Mutating a minibinder against the thioredoxin domain of Arabidopsis thaliana probable nucleoredoxin 3

Target sequence: EKLLTHESRNYVVARNGSKVLVSKLVGKTIGLYFGAHWCPPFRSFTSQLVDVYNELATTDKGSFEVILISTDRDSREFNINMTNMPWLAIPYEDRTRQDLCRIFNVKLIPALVIIGPEEKTVTTNAREMVSLYGSRSFPFTESRIVELKA

Starting binder sequence: NSEEELYYEILEETRRYLLQDGSIETVIRFLREYLAENADTLSEEMKEWLRRMIEFEEDLLANQ

Modelled complex:
Amino acid sequence: EKLLTHESRNYVVARNGSKVLVSKLVGKTIGLYFGAHWCPPFRSFTSQLVDVYNELATTDKGSFEVILISTDRDSREFNINMTNMPWLAIPYEDRTRQDLCRIFNVKLIPALVIIGPEEKTVTTNAREMVSLYGSRSFPFTESRIVELKA
Amino acid sequence: NSEEELYYEILEETRRYLLQDGSIETVIRFLREYLAENADTLSEEMKEWLRRMIEFEEDLLANQ
């Protein structure tokens, strides 16, 4: 997925520091999760998103992955986030963090942007969906939202 | 919890400003004014959050 990589980096990181090739994420629905540890609403939403992530890992194994796009300006705060998260992250030192904020016009955190299996943006408003419907929001498509409201 | 509700109220107001003109400058002005006008009633944690929010928005503006 070209949004997550550049010429010198083709991986994202797990919380233990292990590198995960971005090619392994092909075919998944990807949640780009923007936020910072200093933000109490981000910390609160993280708990909800962890529940959703773990539920989907059980019900739709291998279909959903989350990538933290940390907006922390302090690596200690970034590392604290990673200890509380079961998913992946853009490396703290990598410019892709700022690039993705610009690309998706992220002006407020927390924010959750969903990229579908075909590498197209599904929604930029997934935070609200998760708050309202939890894991039932998956795959976050417009048609799914219509179904949930019916 | 009333403080958690206040976090979301401030975020919703900020979102409304963004919908109106989409300006990062407008958001920064709102946050600065909110902090100044409510400094006596806001907790230290909320004031620190607002200061960090302003920094976040200032970085966005600088990197446009």
């Amino acid at each position: 997925e070209k949004l997550l990589t550049h010429e010198s980096r083709n991986y994202v990181v797990a919380r233990n520091g292990s590198k995960v090739l971005v090619s392994k994420l092909v075919g998944k629905t990807i949640g780009l999760y923007f936020g910072a540890h200093w933000c109490p609403p981000f910390r609160s939403f993280t708990s909800q998103l962890v529940d959703v992530y773990n539920e989907l890992a059980t019900t739709d194994k291998g279909s959903f992955e989350v990538i933290l796009i940390s907006t922390d300006r302090d690596s200690r705060e970034f590392n604290i986030n990673m200890t509380n998260m079961p998913w992946l992250a853009i490396p703290y030192e990598d410019r892709t963090r700022q690039d993705l904020c610009r690309i998706f016009n992220v002006k407020l955190i927390p924010a959750l942007v969903i990229i579908g299996p075909e590498e197209k943006t599904v929604t930029t408003n997934a935070r609200e969906m998760v708050s309202l419907y939890g894991s039932r929001s998956f795959p976050f498509t417009e048609s799914r939202i219509v179904e949930l409201k019916a | 919890n009333s403080e958690e509700e206040l976090y979301y109220e401030i975020l919703e107001e900020t979102r409304r400003y963004l919908l109106q003109d989409g300006s990062i400058e407008t958001v920064i002005r709102f946050l600065r004014e909110y902090l100044a006008e409510n400094a006596d009633t806001l907790s230290e944690e909320m004031k620190e959050w607002l200061r960090r929010m302003i920094e976040f928005e200032e970085d966005l503006l600088a990197n446009q």

All structures described here were computed models of the target with its binder, and all binding outcomes were predictions drawn from them, not measurements.

1. Glu48→Asp was, in summary, a neutral change for predicted binding. Position 48 lay in the binder's third helix, and neither glutamate nor aspartate made a lasting contact with the target. The mutation kept the negative charge and only shortened a side chain that had no partner, which probably explained the result. The starting binder remained the parent, the best design so far and the basis of the next mutant.

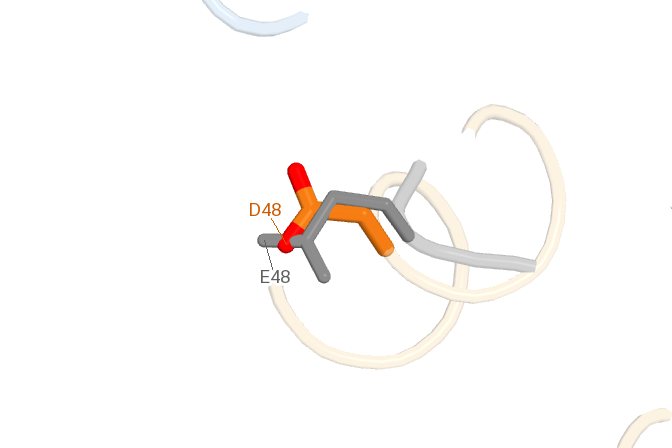
Glu48→Asp, with the old side chain in gray and the new one in orange; target residues, blue in close-ups, were too distant to be drawn here. In every panel, a dashed line is a polar contact in that particular model; only those that persist from model to model count as bonds in the text.

2. The mutations were Thr14→Ile + Leu19→Glu + Glu45→Asn + Trp49→Phe, and the predicted verdict was strongly stabilizing for binding. In the first helix, Ile14 lay against target Leu108 as threonine had, but offered that leucine a wholly nonpolar neighbor. In the third helix, Phe49 kept the tryptophan's contacts with target Trp38, Cys39 and Pro40 while giving up Pro41. Asn45 lost the glutamate's salt bridge to target Arg43, and position 19 had no steady partner before or after. Binder Phe56 also gained a contact with target Lys107. A better hydrophobic fit was a plausible cause, although no single mutation could be credited. This mutant became the parent.

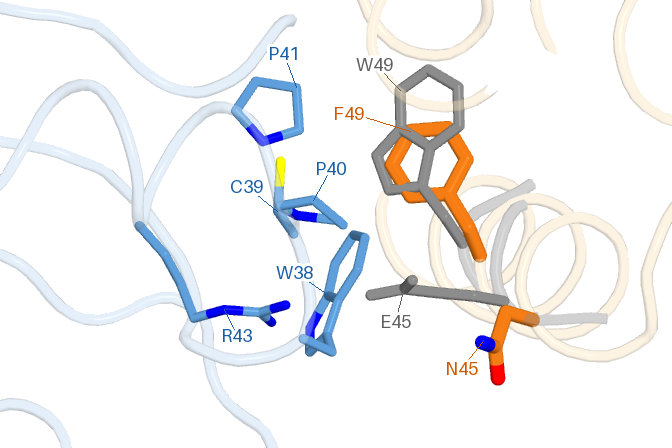
Trp49→Phe and Glu45→Asn beside target Trp38, Cys39, Pro40, Pro41 and Arg43.

3. With Arg52→Gly installed, the binder was predicted to be about equivalent to the parent. The arginine, in the third helix, had rested on target Trp38 and paired with target Glu77, whereas glycine only grazed Trp38. Binder Phe49 also lost contact with that tryptophan. Target Arg73 exchanged its salt bridges to binder Glu55 and Asp59 for one to Glu48, which may have offset some of the losses. The parent was kept.

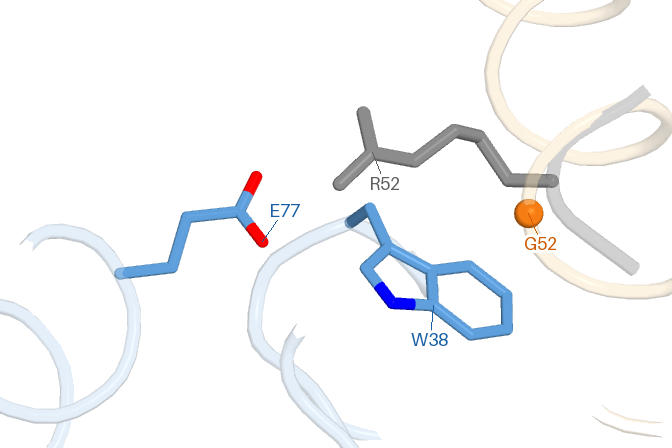
Arg52→Gly with target Trp38 and Glu77.

4. For Phe56→Trp, the modeled interface was likely about as good as the parent's. This third-helix phenylalanine already touched target Trp38, Thr71, Lys107 and Ile109, and the larger indole reached Val106 and Leu108 as well. The site apparently accepted either aromatic ring, but the wider contact brought no clear benefit, and the mutation was not carried forward.

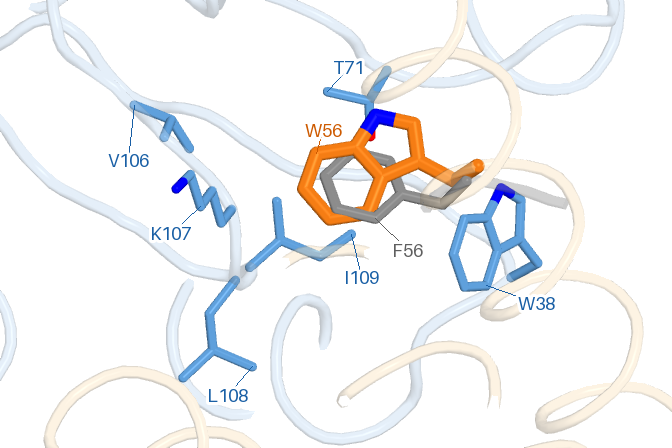
Phe56→Trp among target Trp38, Thr71 and Val106 through Ile109.

5. As a result of Glu3→Asp + Tyr7→Asp + Tyr8→Asp, predicted affinity fell steeply. In the first helix, Tyr7 had covered target Pro40 and Pro41, and Tyr8 had also met Pro41. Neither replacement held on to the target, and position 3 had no steady contact in either form. Binder Leu6 moved onto the prolines, Leu11 and Ile14 lost packing contacts, and Leu18 slid from target Lys107 to Leu108. Aromatic rings stack well on proline, so short charged side chains were probably poor substitutes. The mutant was discarded.

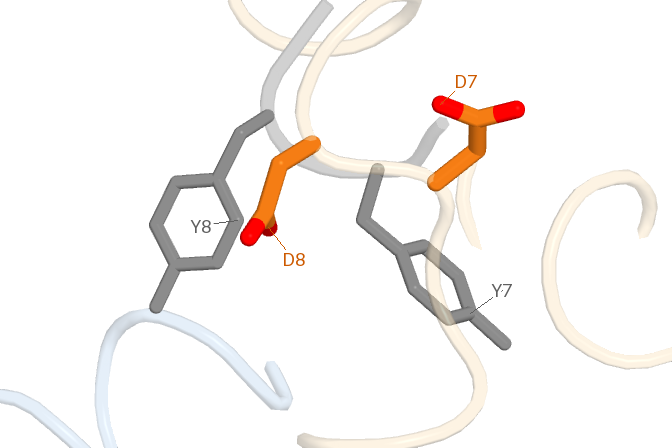
Tyr7→Asp and Tyr8→Asp, with the old binder superimposed on the new pose and no target residue near enough to draw.

6. Tyr7→Ala + Glu55→Gly + Asn63→Gln amounted to a predicted setback. Ala7 still touched target Pro40 and Pro41, though with only a methyl group to offer. In the third helix, Gly55 lost the salt bridge to target Arg73, and Gln63 brushed target Arg102, where asparagine had brushed Gln98 too. Binder Glu4 gained a hydrogen bond to target Ser44. Thinner cover over the prolines or the missing charge pair could have been responsible, and the parent stayed.

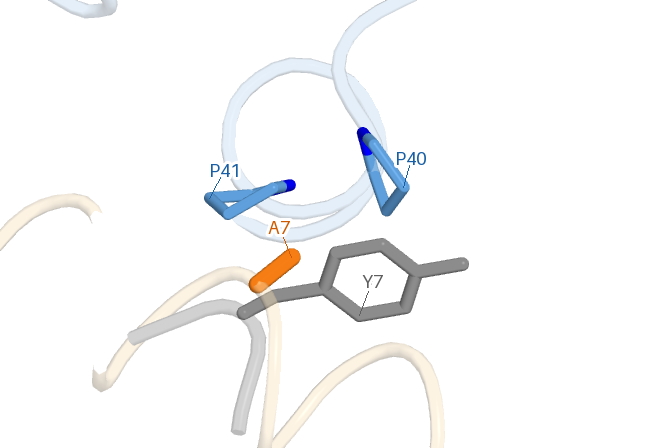
Tyr7→Ala next to target Pro40 and Pro41.

7. The change was Leu18→Tyr + Phe49→Ala + Arg52→Leu + Met53→Ile, and the computed verdict was destabilizing for binding. Ala49 retained target Pro40 but no longer reached Trp38 or Cys39. Leu52 stayed on target Trp38 without the salt bridge to Glu77, while Tyr18 and Ile53 preserved the contacts with target Lys107 and Trp38, respectively. Binder Glu4 and Tyr7 gained contacts, but Leu11 left target Pro41, and binder Gly22 and Ile24 released target Lys107. Removal of the ring at position 49 was a reasonable suspect, though it was not tested alone. None of these mutations was kept.

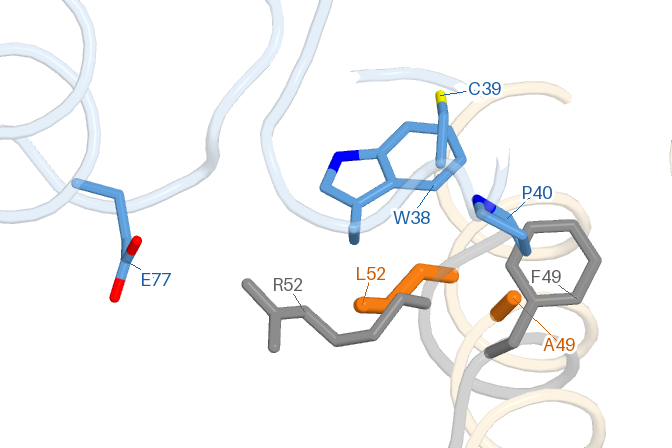
Phe49→Ala and Arg52→Leu with target Trp38, Cys39, Pro40 and Glu77.

8. With Glu55→Gly alone, the binder was expected to perform about as well as the parent, which was retained. The salt bridge to target Arg73 gave way to a backbone hydrogen bond with the same residue. The glutamate therefore seemed dispensable, which pointed to Tyr7→Ala as the likelier source of the setback in mutant 6.

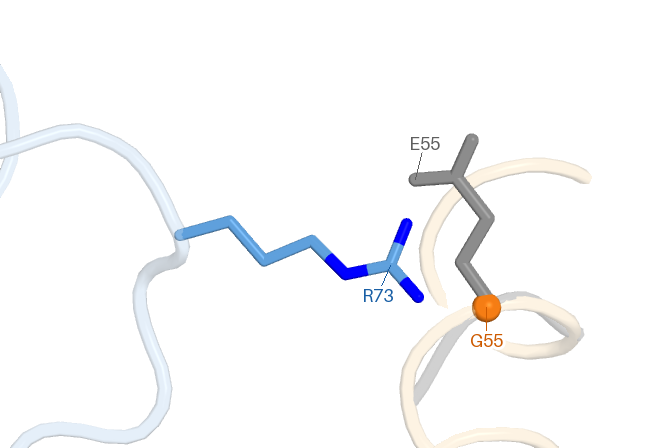
Glu55→Gly beside target Arg73.

9. For Asn1→Ser + Tyr17→Ile + Arg52→Gly, the modeled interface was likely better than the parent's. Neither position 1, at the binder's tip, nor position 17, in its first helix, engaged the target before or after. Gly52 again gave up target Glu77 and only skimmed Trp38, and target Arg73 again switched from binder Glu55 and Asp59 to Glu48. Because Arg52→Gly alone had been neutral, the gain presumably involved one or both of the other mutations, but the contacts did not explain it. This mutant became the parent.

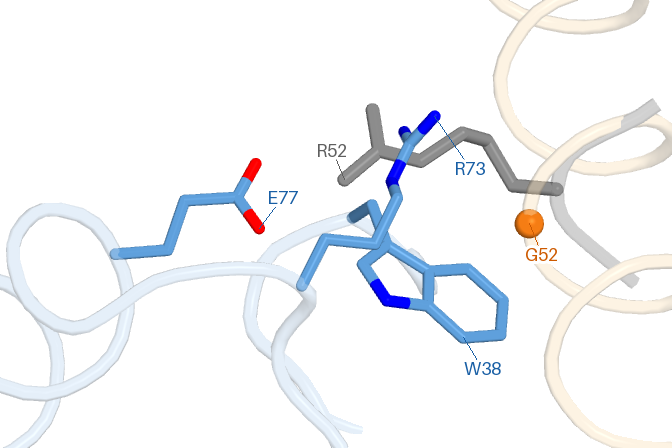
Arg52→Gly with target Trp38, Arg73 and Glu77.

10. As a result of Leu11→Gln, computed affinity decreased. The first-helix leucine had packed against target Pro41 and Leu108. Glutamine kept Pro41 and formed a hydrogen bond to the backbone of target Ile109, but lost Leu108. Binder Tyr8 also came off target Pro41, and binder Arg15 approached the like-charged target Arg127. The new hydrogen bond apparently did not repay the cost of placing an amide in a nonpolar spot, and leucine was retained.

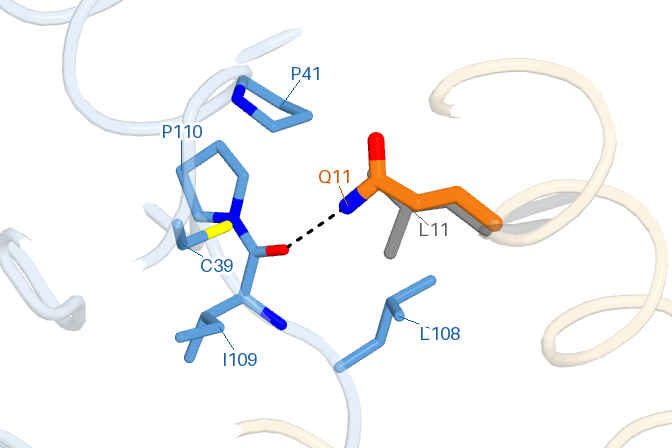
Leu11→Gln among target Cys39, Pro41, Leu108, Ile109 and Pro110.

11. Ile14→Thr + Arg15→Pro + Leu18→Gly added up to a large predicted setback. In the parent, Ile14 and Arg15 had lain against target Leu108, and Leu18 against target Lys107. The mutant could not be placed reliably on the target, so its contacts were unknown. Proline and glycine both tend to destabilize helices, so the mutations may have disrupted the first helix as well as removing nonpolar surface. The parent stood.

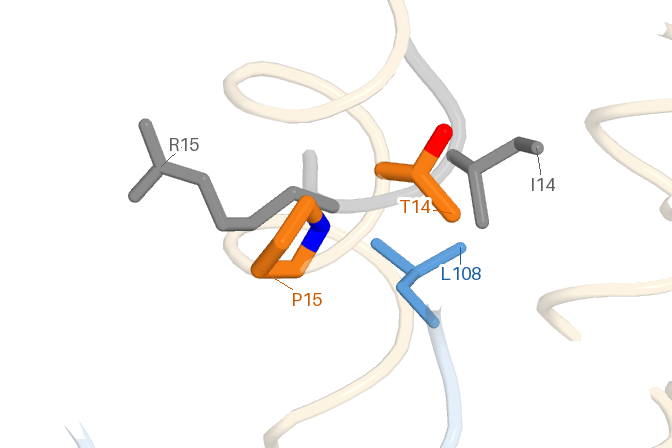
Ile14→Thr and Arg15→Pro with target Leu108.

12. The mutation was Asn45→Asp, and the predicted verdict was neutral for binding. Neither side chain had a steady partner on the target. Restoring a negative charge at this third-helix position did not restore the original glutamate's salt bridge to target Arg43, perhaps because aspartate has a shorter reach. Asparagine stayed.

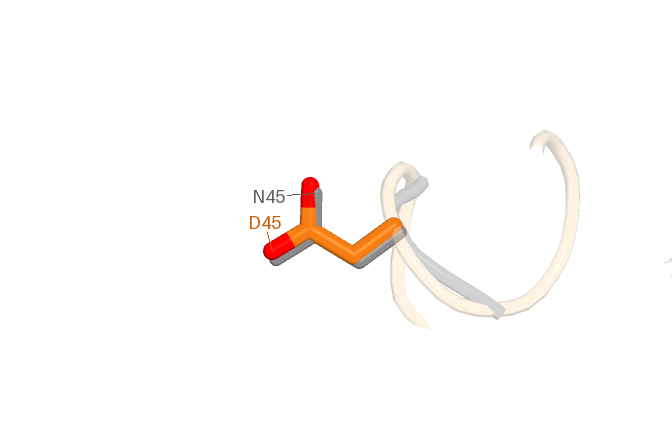
Asn45→Asp, with no target residue close enough to show.

13. With Ile14→Lys + Leu18→Trp + Leu60→Val + Asn63→Gln installed, the binder was predicted to be far inferior. Ile14 had contacted target Leu108, Leu18 and Leu60 had met target Lys107 from the first and third helices, and Asn63 had only grazed target Arg102. No trustworthy arrangement emerged for the mutant complex. A charge facing the target's leucine, together with reshaped packing around its lysine, could have spoiled the fit. The mutant was dropped.

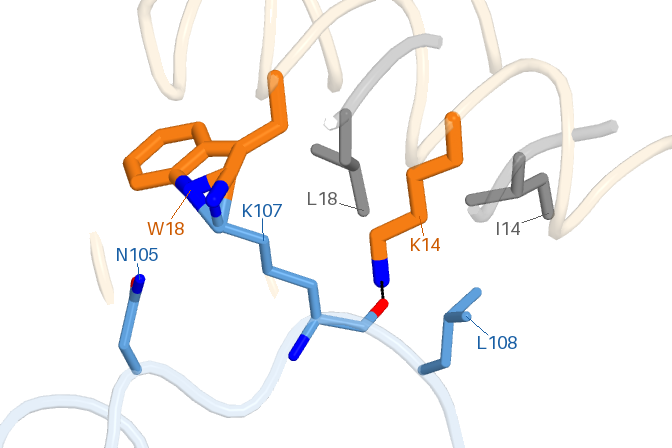
Leu18→Trp and Ile14→Lys with target Asn105, Lys107 and Leu108.

14. For Tyr7→Thr + Tyr8→Asp + Gln20→Lys + Asp21→Thr, the modeled interface was likely much worse than the parent's. Thr7 still met target Pro40 and Pro41, but Asp8 scarcely reached Pro41. Positions 20 and 21, at the end of the first helix, had no lasting target contact in either version. As in mutant 5, both tyrosines were gone, which strengthened the inference that the prolines favored broad aromatic cover. The parent was unchanged.

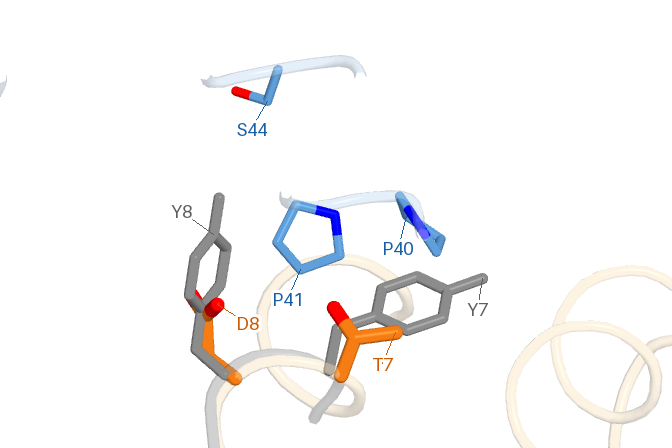
Tyr7→Thr and Tyr8→Asp near target Pro40, Pro41 and Ser44.

15. Ile14→Met + Phe49→Trp + Gly52→Ile was, in sum, a setback for predicted binding. Met14 stayed on target Leu108, Trp49 touched target Trp38, Pro40 and Pro41 but lost Cys39, and Ile52 packed against target Trp38 and Arg73. Binder Tyr8 gained a hydrogen bond to target Ser44. However, binder Glu48 lost its salt bridge to target Arg73, and Phe56 lost target Lys107 and Ile109. The added bulk may have shifted the third helix, and the mutations were not adopted.

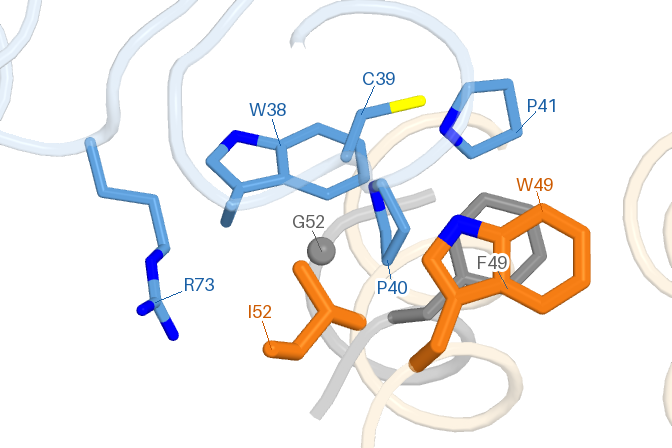
Phe49→Trp and Gly52→Ile with target Trp38 through Pro41 and Arg73.

16. As a result of Glu48→Asp, predicted affinity increased, and the mutation was kept. Both acids formed a salt bridge with target Arg73, so the contacts alone did not explain the gain, although the shorter side chain may have held the pair with better geometry or less flexibility. The same mutation had been neutral in mutant 1, when position 48 had no partner. Its value thus seemed to depend on the surrounding design.

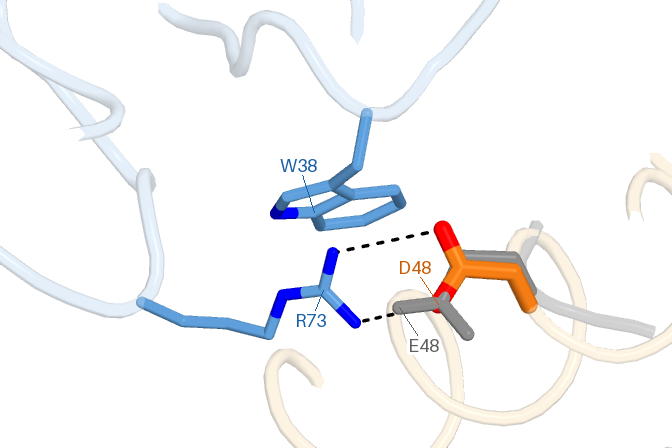
Glu48→Asp beside target Trp38 and Arg73.

Mutant 16 was the best design overall, with a confidently modeled interface and far better predicted binding than the starting binder. It carried Asn1→Ser + Thr14→Ile + Tyr17→Ile + Leu19→Glu + Glu45→Asn + Glu48→Asp + Trp49→Phe + Arg52→Gly.

Final binder sequence: SSEEELYYEILEEIRRILEQDGSIETVIRFLREYLAENADTLSENMKDFLRGMIEFEEDLLANQ

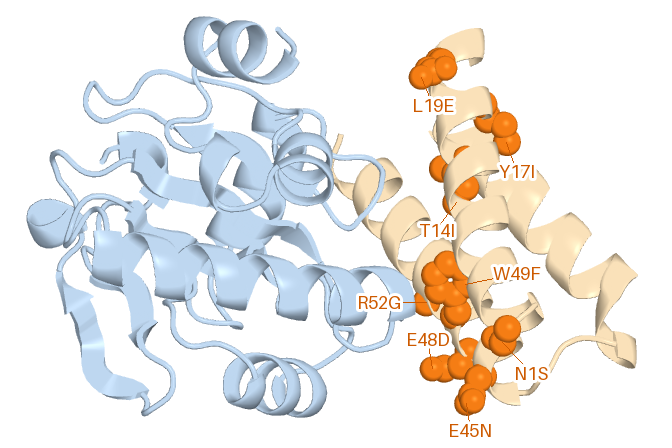
The whole final complex, with the target in pale blue, the binder in pale orange and the side chains that differ from the start as orange spheres.

The predictions favored a largely nonpolar binder face over two stretches of the target, Trp38 to Pro41 and Lys107 to Ile109. On the binder's first helix, that meant tyrosines at 7 and 8 over the target's prolines, leucine at 11 and isoleucine at 14 against target Leu108, and leucine at 18 against target Lys107. Binder Ile24, Leu60 and the Gly22 backbone also held that lysine. Among these positions, only 11 was tested alone, so the other preferences were less certain.

On the third helix, the models favored phenylalanine at 49, accepted either phenylalanine or tryptophan at 56, and placed Met53 on target Trp38. With glycine at 52, they preferred aspartate at 48 as the partner for target Arg73, while the original salt bridges from binder positions 45, 52 and 55 appeared expendable. They disfavored mutants with small or acidic replacements for the tyrosines, glutamine at 11, lysine at 14, helix breakers in the first helix, alanine at 49, or added bulk at 49 and 52 together.